The surface this binder covered was mostly β-sheet: a stretch of the ferric nitrobindin-like protein from Kineococcus radiotolerans where glycines and hydrophobic side chains mingle with charged ones. The binder was a nanobody, with three binding loops (CDR1 to CDR3) on a supporting framework.

Target sequence: MALPLRTDTPLTLVPLSWLLGRWEGAGVLGHPARGDSDTRFGQVVEFGHDGRDFLTYTSTTWALDEDGSTTEPLDVETGYWRPQPVDLDTPAPAEGPRPVELEVLLAHPTGVVEVLVGTARGPRIDLSSDVVARTATAHEYTAGNRMYGMVEGDLLWALDVALEGHPLRSYASARLKRVS

Starting nanobody: EVQLVESGGGVVQPGGSLRLSCAASGFTFSIDFMYWYRQAAGIERELIASIFFDGLTNYVDSVKGRFTISRDNSENTMYLQMNSLRAEDTGLYYCTAKGFDSDAGVDGFIYQYWGQGTLVTVSS

The predicted pose of the binder on its target:
Amino acid sequence: MALPLRTDTPLTLVPLSWLLGRWEGAGVLGHPARGDSDTRFGQVVEFGHDGRDFLTYTSTTWALDEDGSTTEPLDVETGYWRPQPVDLDTPAPAEGPRPVELEVLLAHPTGVVEVLVGTARGPRIDLSSDVVARTATAHEYTAGNRMYGMVEGDLLWALDVALEGHPLRSYASARLKRVS
Amino acid sequence: EVQLVESGGGVVQPGGSLRLSCAASGFTFSIDFMYWYRQAAGIERELIASIFFDGLTNYVDSVKGRFTISRDNSENTMYLQMNSLRAEDTGLYYCTAKGFDSDAGVDGFIYQYWGQGTLVTVSS
Repeated sequence: MALPLRTDTPLTLVPLSWLLGRWEGAGVLGHPARGDSDTRFGQVVEFGHDGRDFLTYTSTTWALDEDGSTTEPLDVETGYWRPQPVDLDTPAPAEGPRPVELEVLLAHPTGVVEVLVGTARGPRIDLSSDVVARTATAHEYTAGNRMYGMVEGDLLWALDVALEGHPLRSYASARLKRVS
Repeated sequence: EVQLVESGGGVVQPGGSLRLSCAASGFTFSIDFMYWYRQAAGIERELIASIFFDGLTNYVDSVKGRFTISRDNSENTMYLQMNSLRAEDTGLYYCTAKGFDSDAGVDGFIYQYWGQGTLVTVSS
């Protein structure tokens, strides 16, 4: 059986339950300081849980050529998404979904671990780097902003980064379809 | 045949306002992400604002509270309302858009397009 067994979703995870499962699709990444050459990539993302109050998260990307064929591996990241409990004694907002505070812990094989903080509001998530730790050999990454959302059943995300010596810029974005 | 055309640039006094437009035409796919960049003389382009198909927005700190990005999906047009303009806002403003062919699955085509830019000059 390749698919995990379903479990009851803890109350704390319910605001993020729309993320659960496997997502596959494509995106684009680029670095404007190196000219106009953009890389197209394919991606698989998985969110899961084991009944505790965090999601497991993995993302794998690979480069695509002009015909859409895989050319080489690109990146992997993994971590945990930790929504904070909702205080039900606080009244719901008059408009829009109740915001949920969110902490995300990521590990990158480039020698970086990072803590992101932000909020989820229904199927919309904004995250910003709070702490970035790098090994002596890590590539130079200092901060990023991430947006996640659902449009027509698809998962969209965008990553904007400030690399050392360069202003904030759009780095990568993708649109993924749920496959499980 | 895809085109992005910026308009609305001009000369304004410090503290003034301008509204930029970016009209997209020739798309046969959804436009999932739209962005404004600016480029001052001798400096690389910088992202200043972004907007998703569903209206989710993001801004760099230097423009938060002064600039507002919006989009009209029925007209495939994005706007940038710029208030309280400062001399450092002078530059060439570009729009860019990313569209995805969602029907092609994992191997779908991703298209990114740039406009030619519109010049904003805040007099000093």

All structures and binding effects here were predicted by computer, and none was measured. Each candidate was built on the best design so far, called the template, and compared with it. Mutated residues belong to the binder, and the partners they touch belong to the target. Numbering is sequential along each chain, with no antibody scheme.

The first candidate carried Asp107→Tyr in CDR3. The aspartate's contacts were unknown, because the starting nanobody could not be placed reliably. The variant was predicted to bind more tightly and became the template. Tyr107 hydrogen-bonded to Glu24 and lay against Gly42 and Trp62. A neutral ring plausibly suited this acidic, aromatic patch better than a negative charge.

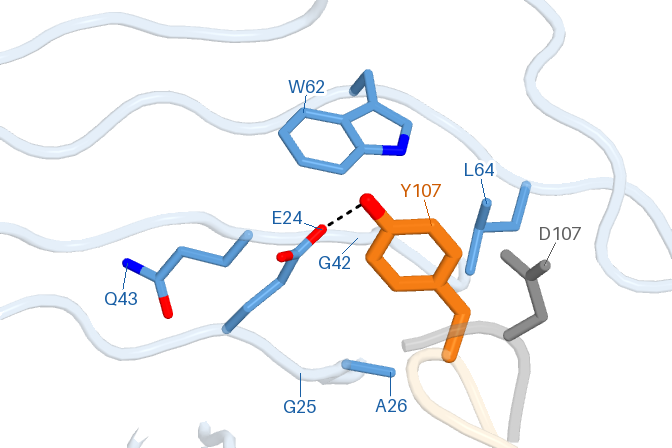
Asp107→Tyr near target Glu24, Gly42 and Trp62, with the old side chain gray, the new one orange and target residues blue. Here and below, any dashes link polar atoms that lie close in one sampled model; the description keeps to bonds found in a majority of the models.

Next came Phe33→Trp, Lys98→Tyr and Tyr107→His. Phe33 in CDR1 had rested on Leu156, Ala158 and Ser173, Lys98 in CDR3 had hydrogen-bonded to Ser170 and Ser173, and Tyr107 had held Glu24. Relative to the template, predicted binding deteriorated sharply. No reliable pose remained, perhaps because the larger rings did not fit together against the sheet.

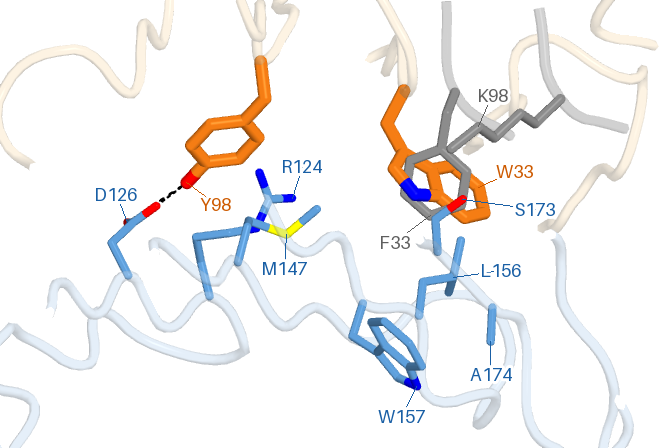
Phe33→Trp and Lys98→Tyr with target Met147, Leu156 and Ser173.

Ser30→Tyr and Tyr35→His in CDR1, with Tyr107→Phe, replaced residues touching Arg175, Ser170 and Glu24, respectively. Following these mutations, the target was expected to be bound less well. Tyr30 had no stable partner, His35 only grazed Ser170, and Phe107 stayed against Glu24 without a hydroxyl to offer. Lost hydrogen bonds may have contributed.

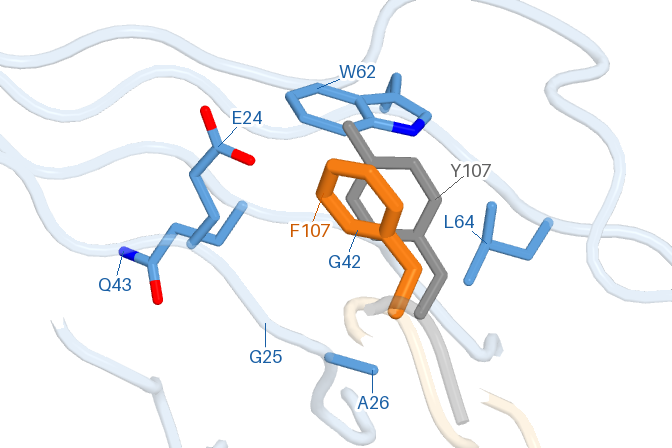
Tyr107→Phe beside target Glu24, Gly25 and Trp62.

In CDR2, Asp54→Tyr, Leu56→Glu and Asn58→Met came together. Asp54 had lacked a stable contact, while Leu56 leaned on Arg124 and Asn58 brushed it. Given these mutations, the nanobody was predicted to bind worse. Its pose shifted, with Tyr54 reaching Pro123 and Arg124, and Met58 meeting Asn145. Glu56 landed near Asp126, where repulsion may have outweighed those gains.

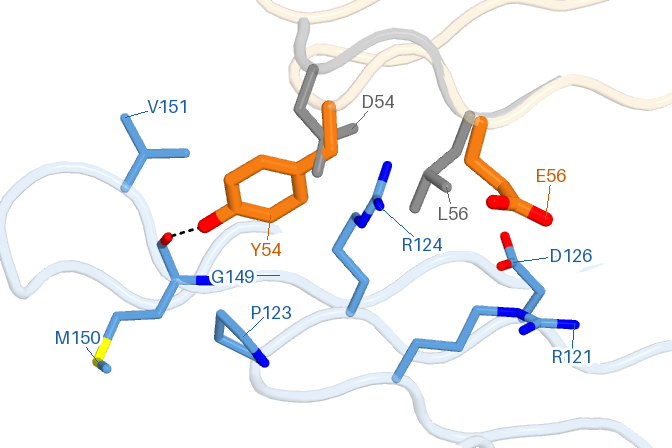
Asp54→Tyr and Leu56→Glu near target Arg124 and Asp126, with the old binder overlaid on the new pose.

Ile110→Val trimmed a CDR3 side chain lying across Ala26, Gly27 and Val28. Computed affinity stayed about the same, and the template was kept. Valine covered the same residues, suggesting that isoleucine's extra carbon added little.

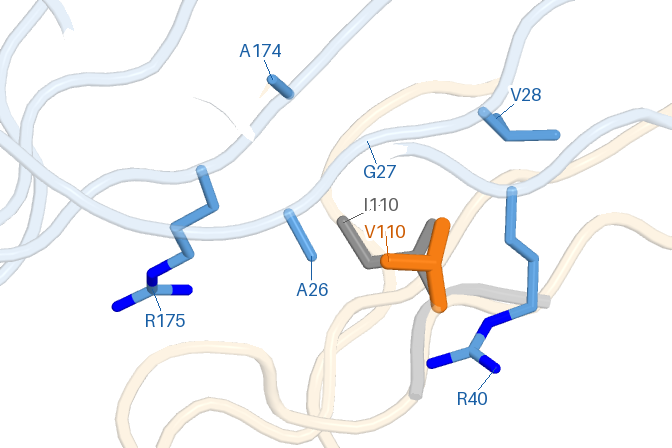
Ile110→Val over target Ala26, Gly27 and Val28.

Tyr35→Trp, Phe52→Ser and Phe100→Trp altered a ring in each loop, previously set against Ser170, Met147 and Arg175, respectively. Checked in silico, this looked like a large downgrade. The nanobody had no dependable placement, so contacts could not show whether added bulk or the missing ring was responsible.

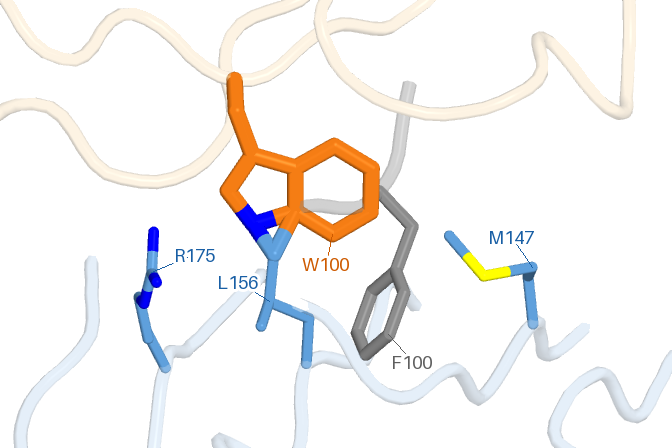
Phe100→Trp with target Met147, Leu156 and Arg175, the old binder overlaid on the new pose.

Ile110→Gln put an amide where isoleucine had covered the target strand from Ala26 to Val28. The variant was expected to bind less tightly. Gln110 turned to hydrogen-bond with Ser173 and Ala174, while the binder's framework Tyr37 lost Arg169 and Ser170. The new bonds apparently did not repay the lost contacts.

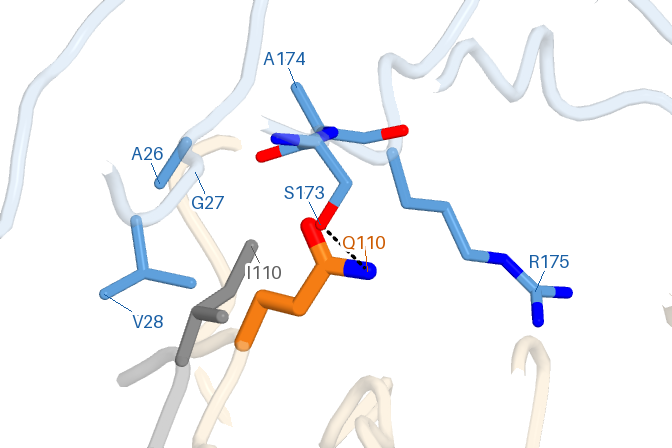
Ile110→Gln among target Val28, Ser173 and Ala174.

Phe52→Tyr and Leu56→Ser changed the CDR2 residues resting on Met147 and Arg124. Predicted binding improved, and this candidate became the template. Tyr52 kept its ring on Met147, while Ser56 hydrogen-bonded to Arg124. A hydroxyl may suit arginine's charged tip better than leucine does, though neither mutation was tested alone.

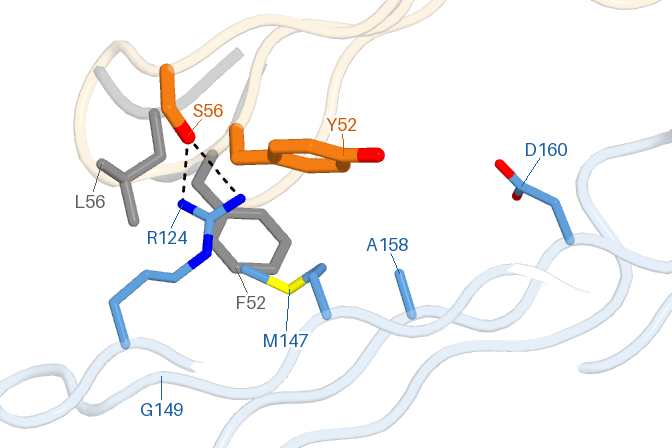
Phe52→Tyr and Leu56→Ser beside target Arg124 and Met147.

Another candidate combined Tyr52→Phe, at Met147, with Gly99→Ala and Gln112→Tyr in CDR3. Gly99 had no lasting partner, and Gln112 had skimmed Val28 and Asp38. In the model, the target was probably bound less well. Phe52 touched Arg124 and Met147, Ala99 stayed free, and Tyr112 settled on Val28 and Asp38. Binder Arg45 approached target Arg169, a possible source of repulsion.

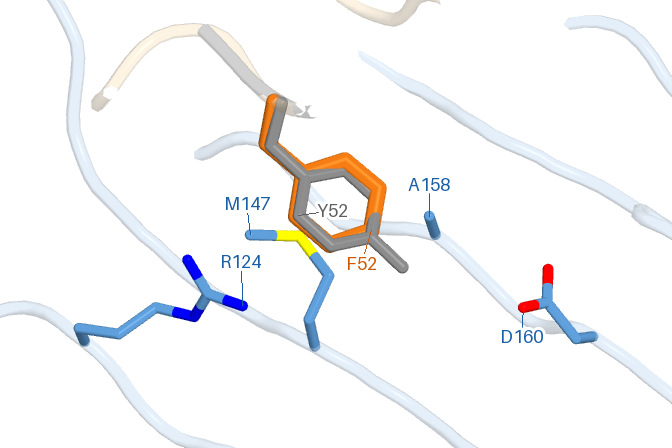
Tyr52→Phe near target Arg124 and Met147.

Lys98→Ile, Ile110→Trp and Tyr111→Glu all fell in CDR3. Lys98 had bonded to Ser170 and Ser173, Ile110 had covered Gly27 and Val28, and Tyr111 had no regular partner. With these changes, the nanobody was predicted to bind far worse. No trustworthy pose emerged, so crowding by the tryptophan is only a guess.

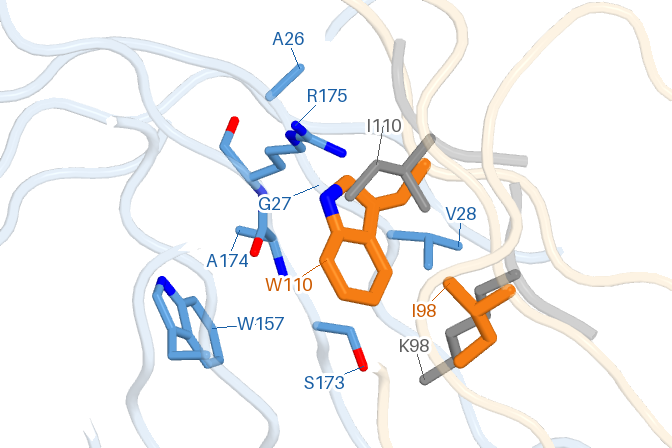
Ile110→Trp and Lys98→Ile with target Gly27, Val28 and Ser173.

Asn58→Arg and Gln112→Lys placed positive charges at positions that had grazed Asp160 and Asp38, alongside Ile110→Val over Gly27 and Val28. Modelled affinity stayed roughly put, as did the template. Both new charges formed salt bridges with those aspartates, and Val110 held the strand. Losses elsewhere, including binder Lys98's bond to Ser170, may have cancelled any gain.

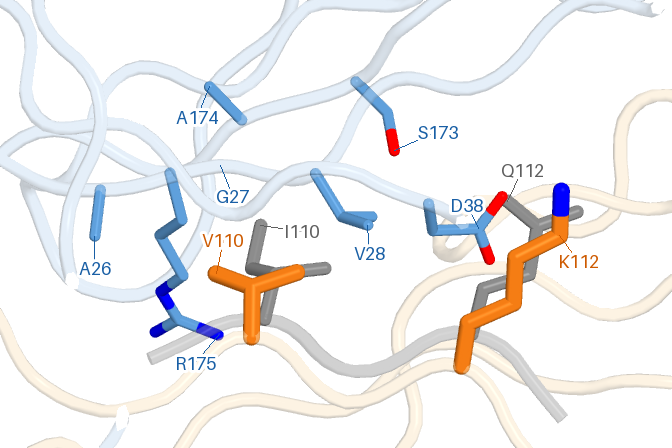
Ile110→Val and Gln112→Lys near target Val28 and Asp38.

Tyr107→Asp, Phe109→Ser and Ile110→Val changed a CDR3 stretch where Tyr107 lay on Glu24 and Gly25, Phe109 on Arg40 and Gly68, and Ile110 on Gly27 and Val28. Computationally, it looked like a downgrade. Neither Asp107 nor Ser109 held a contact. Since valine alone had been tolerated, the missing rings were the likelier cause.

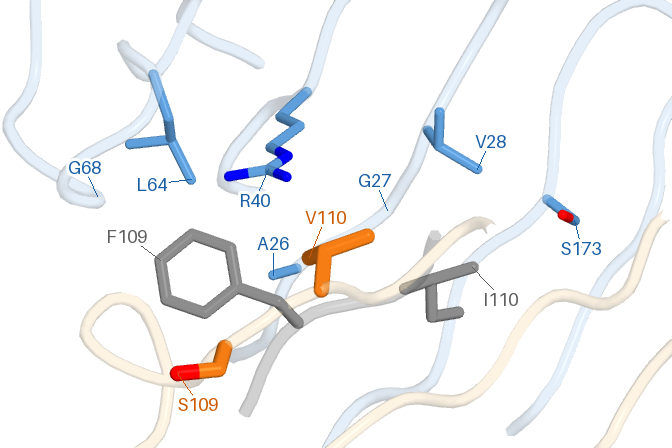
Ile110→Val and Phe109→Ser with target Val28, Arg40 and Gly68.

Tyr52→Phe, Phe109→Asp and Gln112→Ala replaced the rings on Met147 and Arg40 and a light contact with Val28 and Asp38. The variant was predicted to bind less tightly. Asp109 made a salt bridge with Arg40 and Ala112 touched Val28, but Phe52 only brushed Met147. That loosening, with binder Leu47 leaving Arg169 and Ser170, may explain the decline.

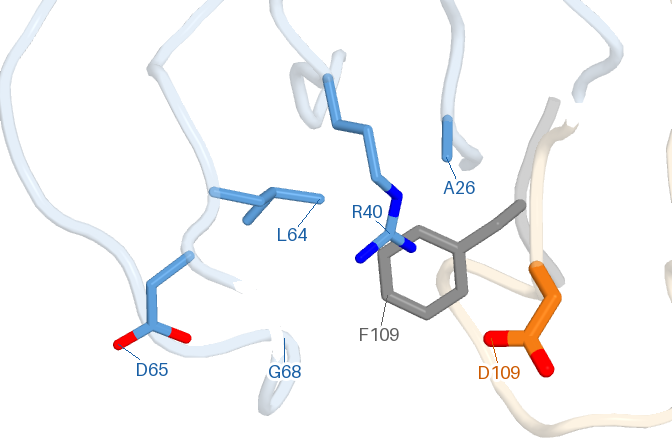
Phe109→Asp beside target Arg40, Leu64 and Gly68.

Asp54→Glu, Ile110→Thr and Gln112→Asn followed. In this template Asp54 formed a salt bridge with Arg124, while the other two lay near Val28. Computed binding deteriorated. Thr110 hydrogen-bonded to Ala26's backbone and Asn112 to Asp38, but Glu54 lost the bridge, suggesting that the acid's length mattered as well as its charge.

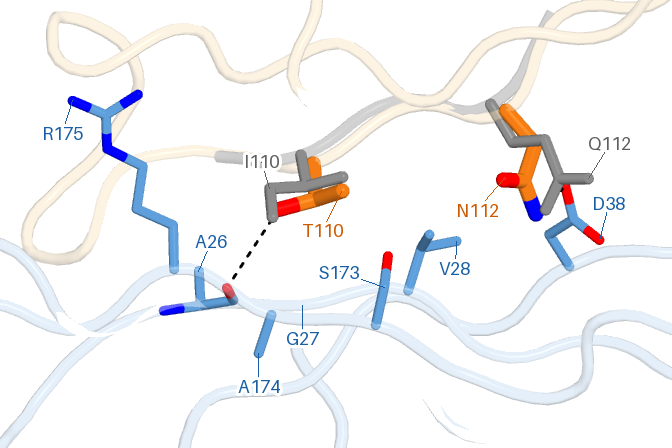
Ile110→Thr and Gln112→Asn near target Ala26, Val28 and Asp38.

Lys98→Thr, Phe100→Glu and Phe109→Gln replaced the lysine bonded to Ser170 and Ser173 and the rings on Arg175 and Arg40. Afterwards, the target was expected to be bound far less well. Thr98 made only faint contact, Gln109 hydrogen-bonded to Arg40, and Glu100 paired with Lys177 but sat near Asp154. Lost packing and repulsion between the acids may both have hurt.

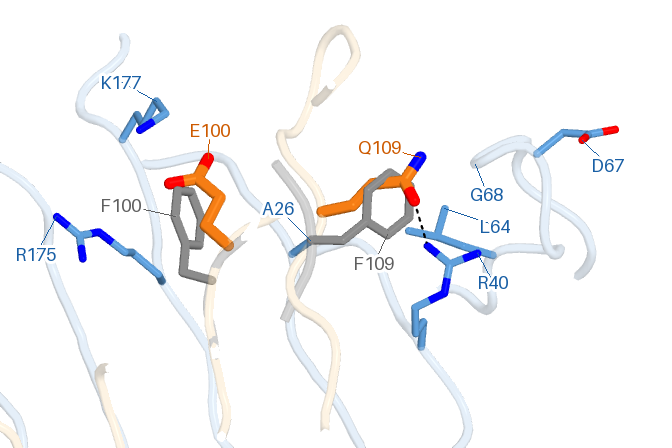
Phe109→Gln and Phe100→Glu with target Arg40, Arg175 and Lys177.

Phe33→Met and Tyr107→His exchanged the ring on Leu156, Ala158 and Ser173 and the ring on Glu24 and Gly25. Given this pair, the nanobody was predicted to bind worse. Both replacements kept those partners, although binder Tyr35 and Leu47 lost Ser170. The original rings perhaps fitted more snugly, but the local contacts did not explain the result.

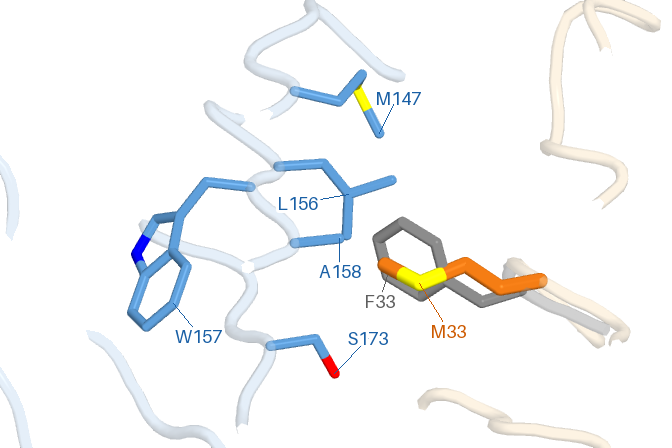
Phe33→Met against target Leu156, Ala158 and Ser173.

Asn58→Arg, Phe109→Asp and Ile110→Val recombined earlier mutations, at residues that had brushed Asp160, leaned on Arg40 and covered Val28. Predicted affinity increased, making this the template. Arg58 formed a salt bridge with Asp160, Asp109 formed one with Arg40, and Val110 also reached Arg40. Matched charges probably helped, but only in context, since each mutation had already appeared in a candidate that brought no gain.

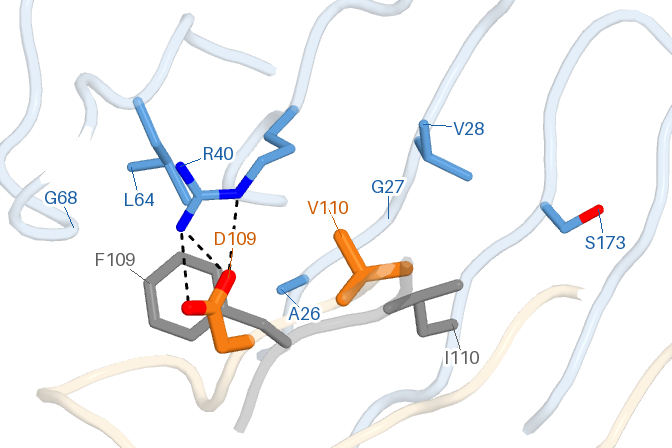
Ile110→Val and Phe109→Asp near target Gly27, Val28 and Arg40.

Ser30→Lys, Lys98→Val and Val110→Gly replaced the serine bonded to Arg175, the lysine bonded to Ser170 and Ser173, and the valine on Gly27, Val28 and Arg40. In silico, this looked like a slight upgrade, and it became the template. Lys30 had no stable partner, Val98 and Gly110 only grazed the target, and binder Arg58 lost its salt bridge. The contacts did not account for the gain.

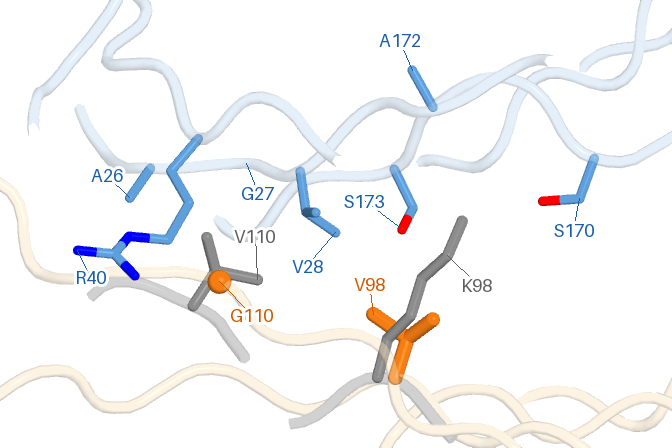
Val110→Gly and Lys98→Val with target Val28, Ser170 and Ser173.

Phe53→Ile in CDR2 came with Ser102→Leu and Tyr111→Trp in CDR3. Phe53 had spanned Met147, Gly149, Val151 and Leu156, Ser102 had brushed Lys177, and Tyr111 had rested on Arg40. The variant was expected to bind less tightly. Leu102 settled against Arg175 and Lys177, but Trp111 scarcely reached Arg40 and Ile53 kept only Val151. Uncovering that hydrophobic patch was a likely cost.

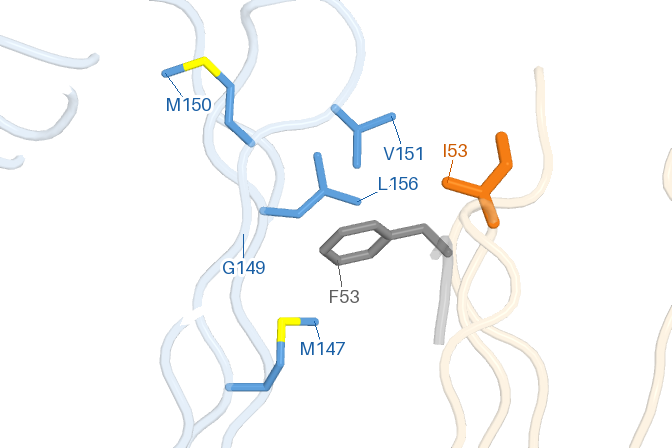
Phe53→Ile over target Met147, Val151 and Leu156.

The best design was therefore the template carrying Ser30→Lys, Phe52→Tyr, Leu56→Ser, Asn58→Arg, Lys98→Val, Asp107→Tyr, Phe109→Asp and Ile110→Gly. It was predicted to bind far better than the start, with moderate confidence in its modelled interface.

Final nanobody: EVQLVESGGGVVQPGGSLRLSCAASGFTFKIDFMYWYRQAAGIERELIASIYFDGSTRYVDSVKGRFTISRDNSENTMYLQMNSLRAEDTGLYYCTAVGFDSDAGVYGDGYQYWGQGTLVTVSS

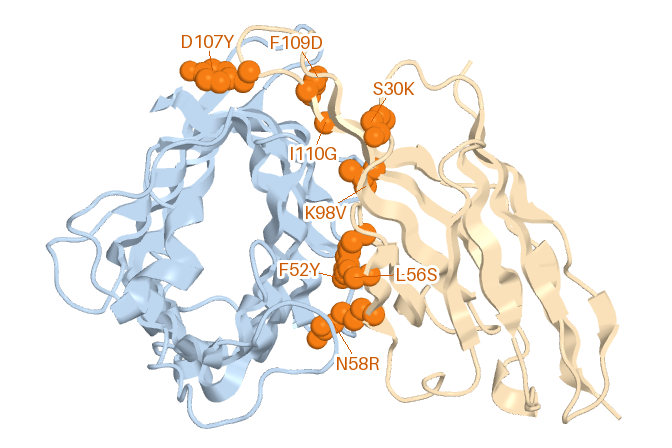
The final complex, with the target pale blue, the binder pale orange and side chains that differ from the start as orange spheres.

Against this target, the predictions favor aromatic rings laid across the sheet: binder Phe33, Tyr52 and Phe53 around target Met147 and Leu156, Phe100 against Arg175, and Tyr107 beside Glu24 and Trp62. Tyrosine at 107 was the only gain traced to a single mutation. Around these rings they favor complementary polar groups, with binder Asp54 and Ser56 at Arg124, Asp32 at Arg175, Arg58 at Asn145 and Asp109 at Arg40. Framework Tyr37, Glu44 and Leu47 extended the interface along target His166 to Ser170.

Binder positions 98 and 110 accepted small side chains, valine and glycine together, whereas candidates with a large ring at either fared far worse. The predictions also argue against glutamine at 110, stripping rings from the hydrophobic patch, and placing acids near target Glu24, Asp126 or Asp154. Most of these preferences were inferred from grouped mutations, and a new salt bridge was no guarantee of better predicted binding.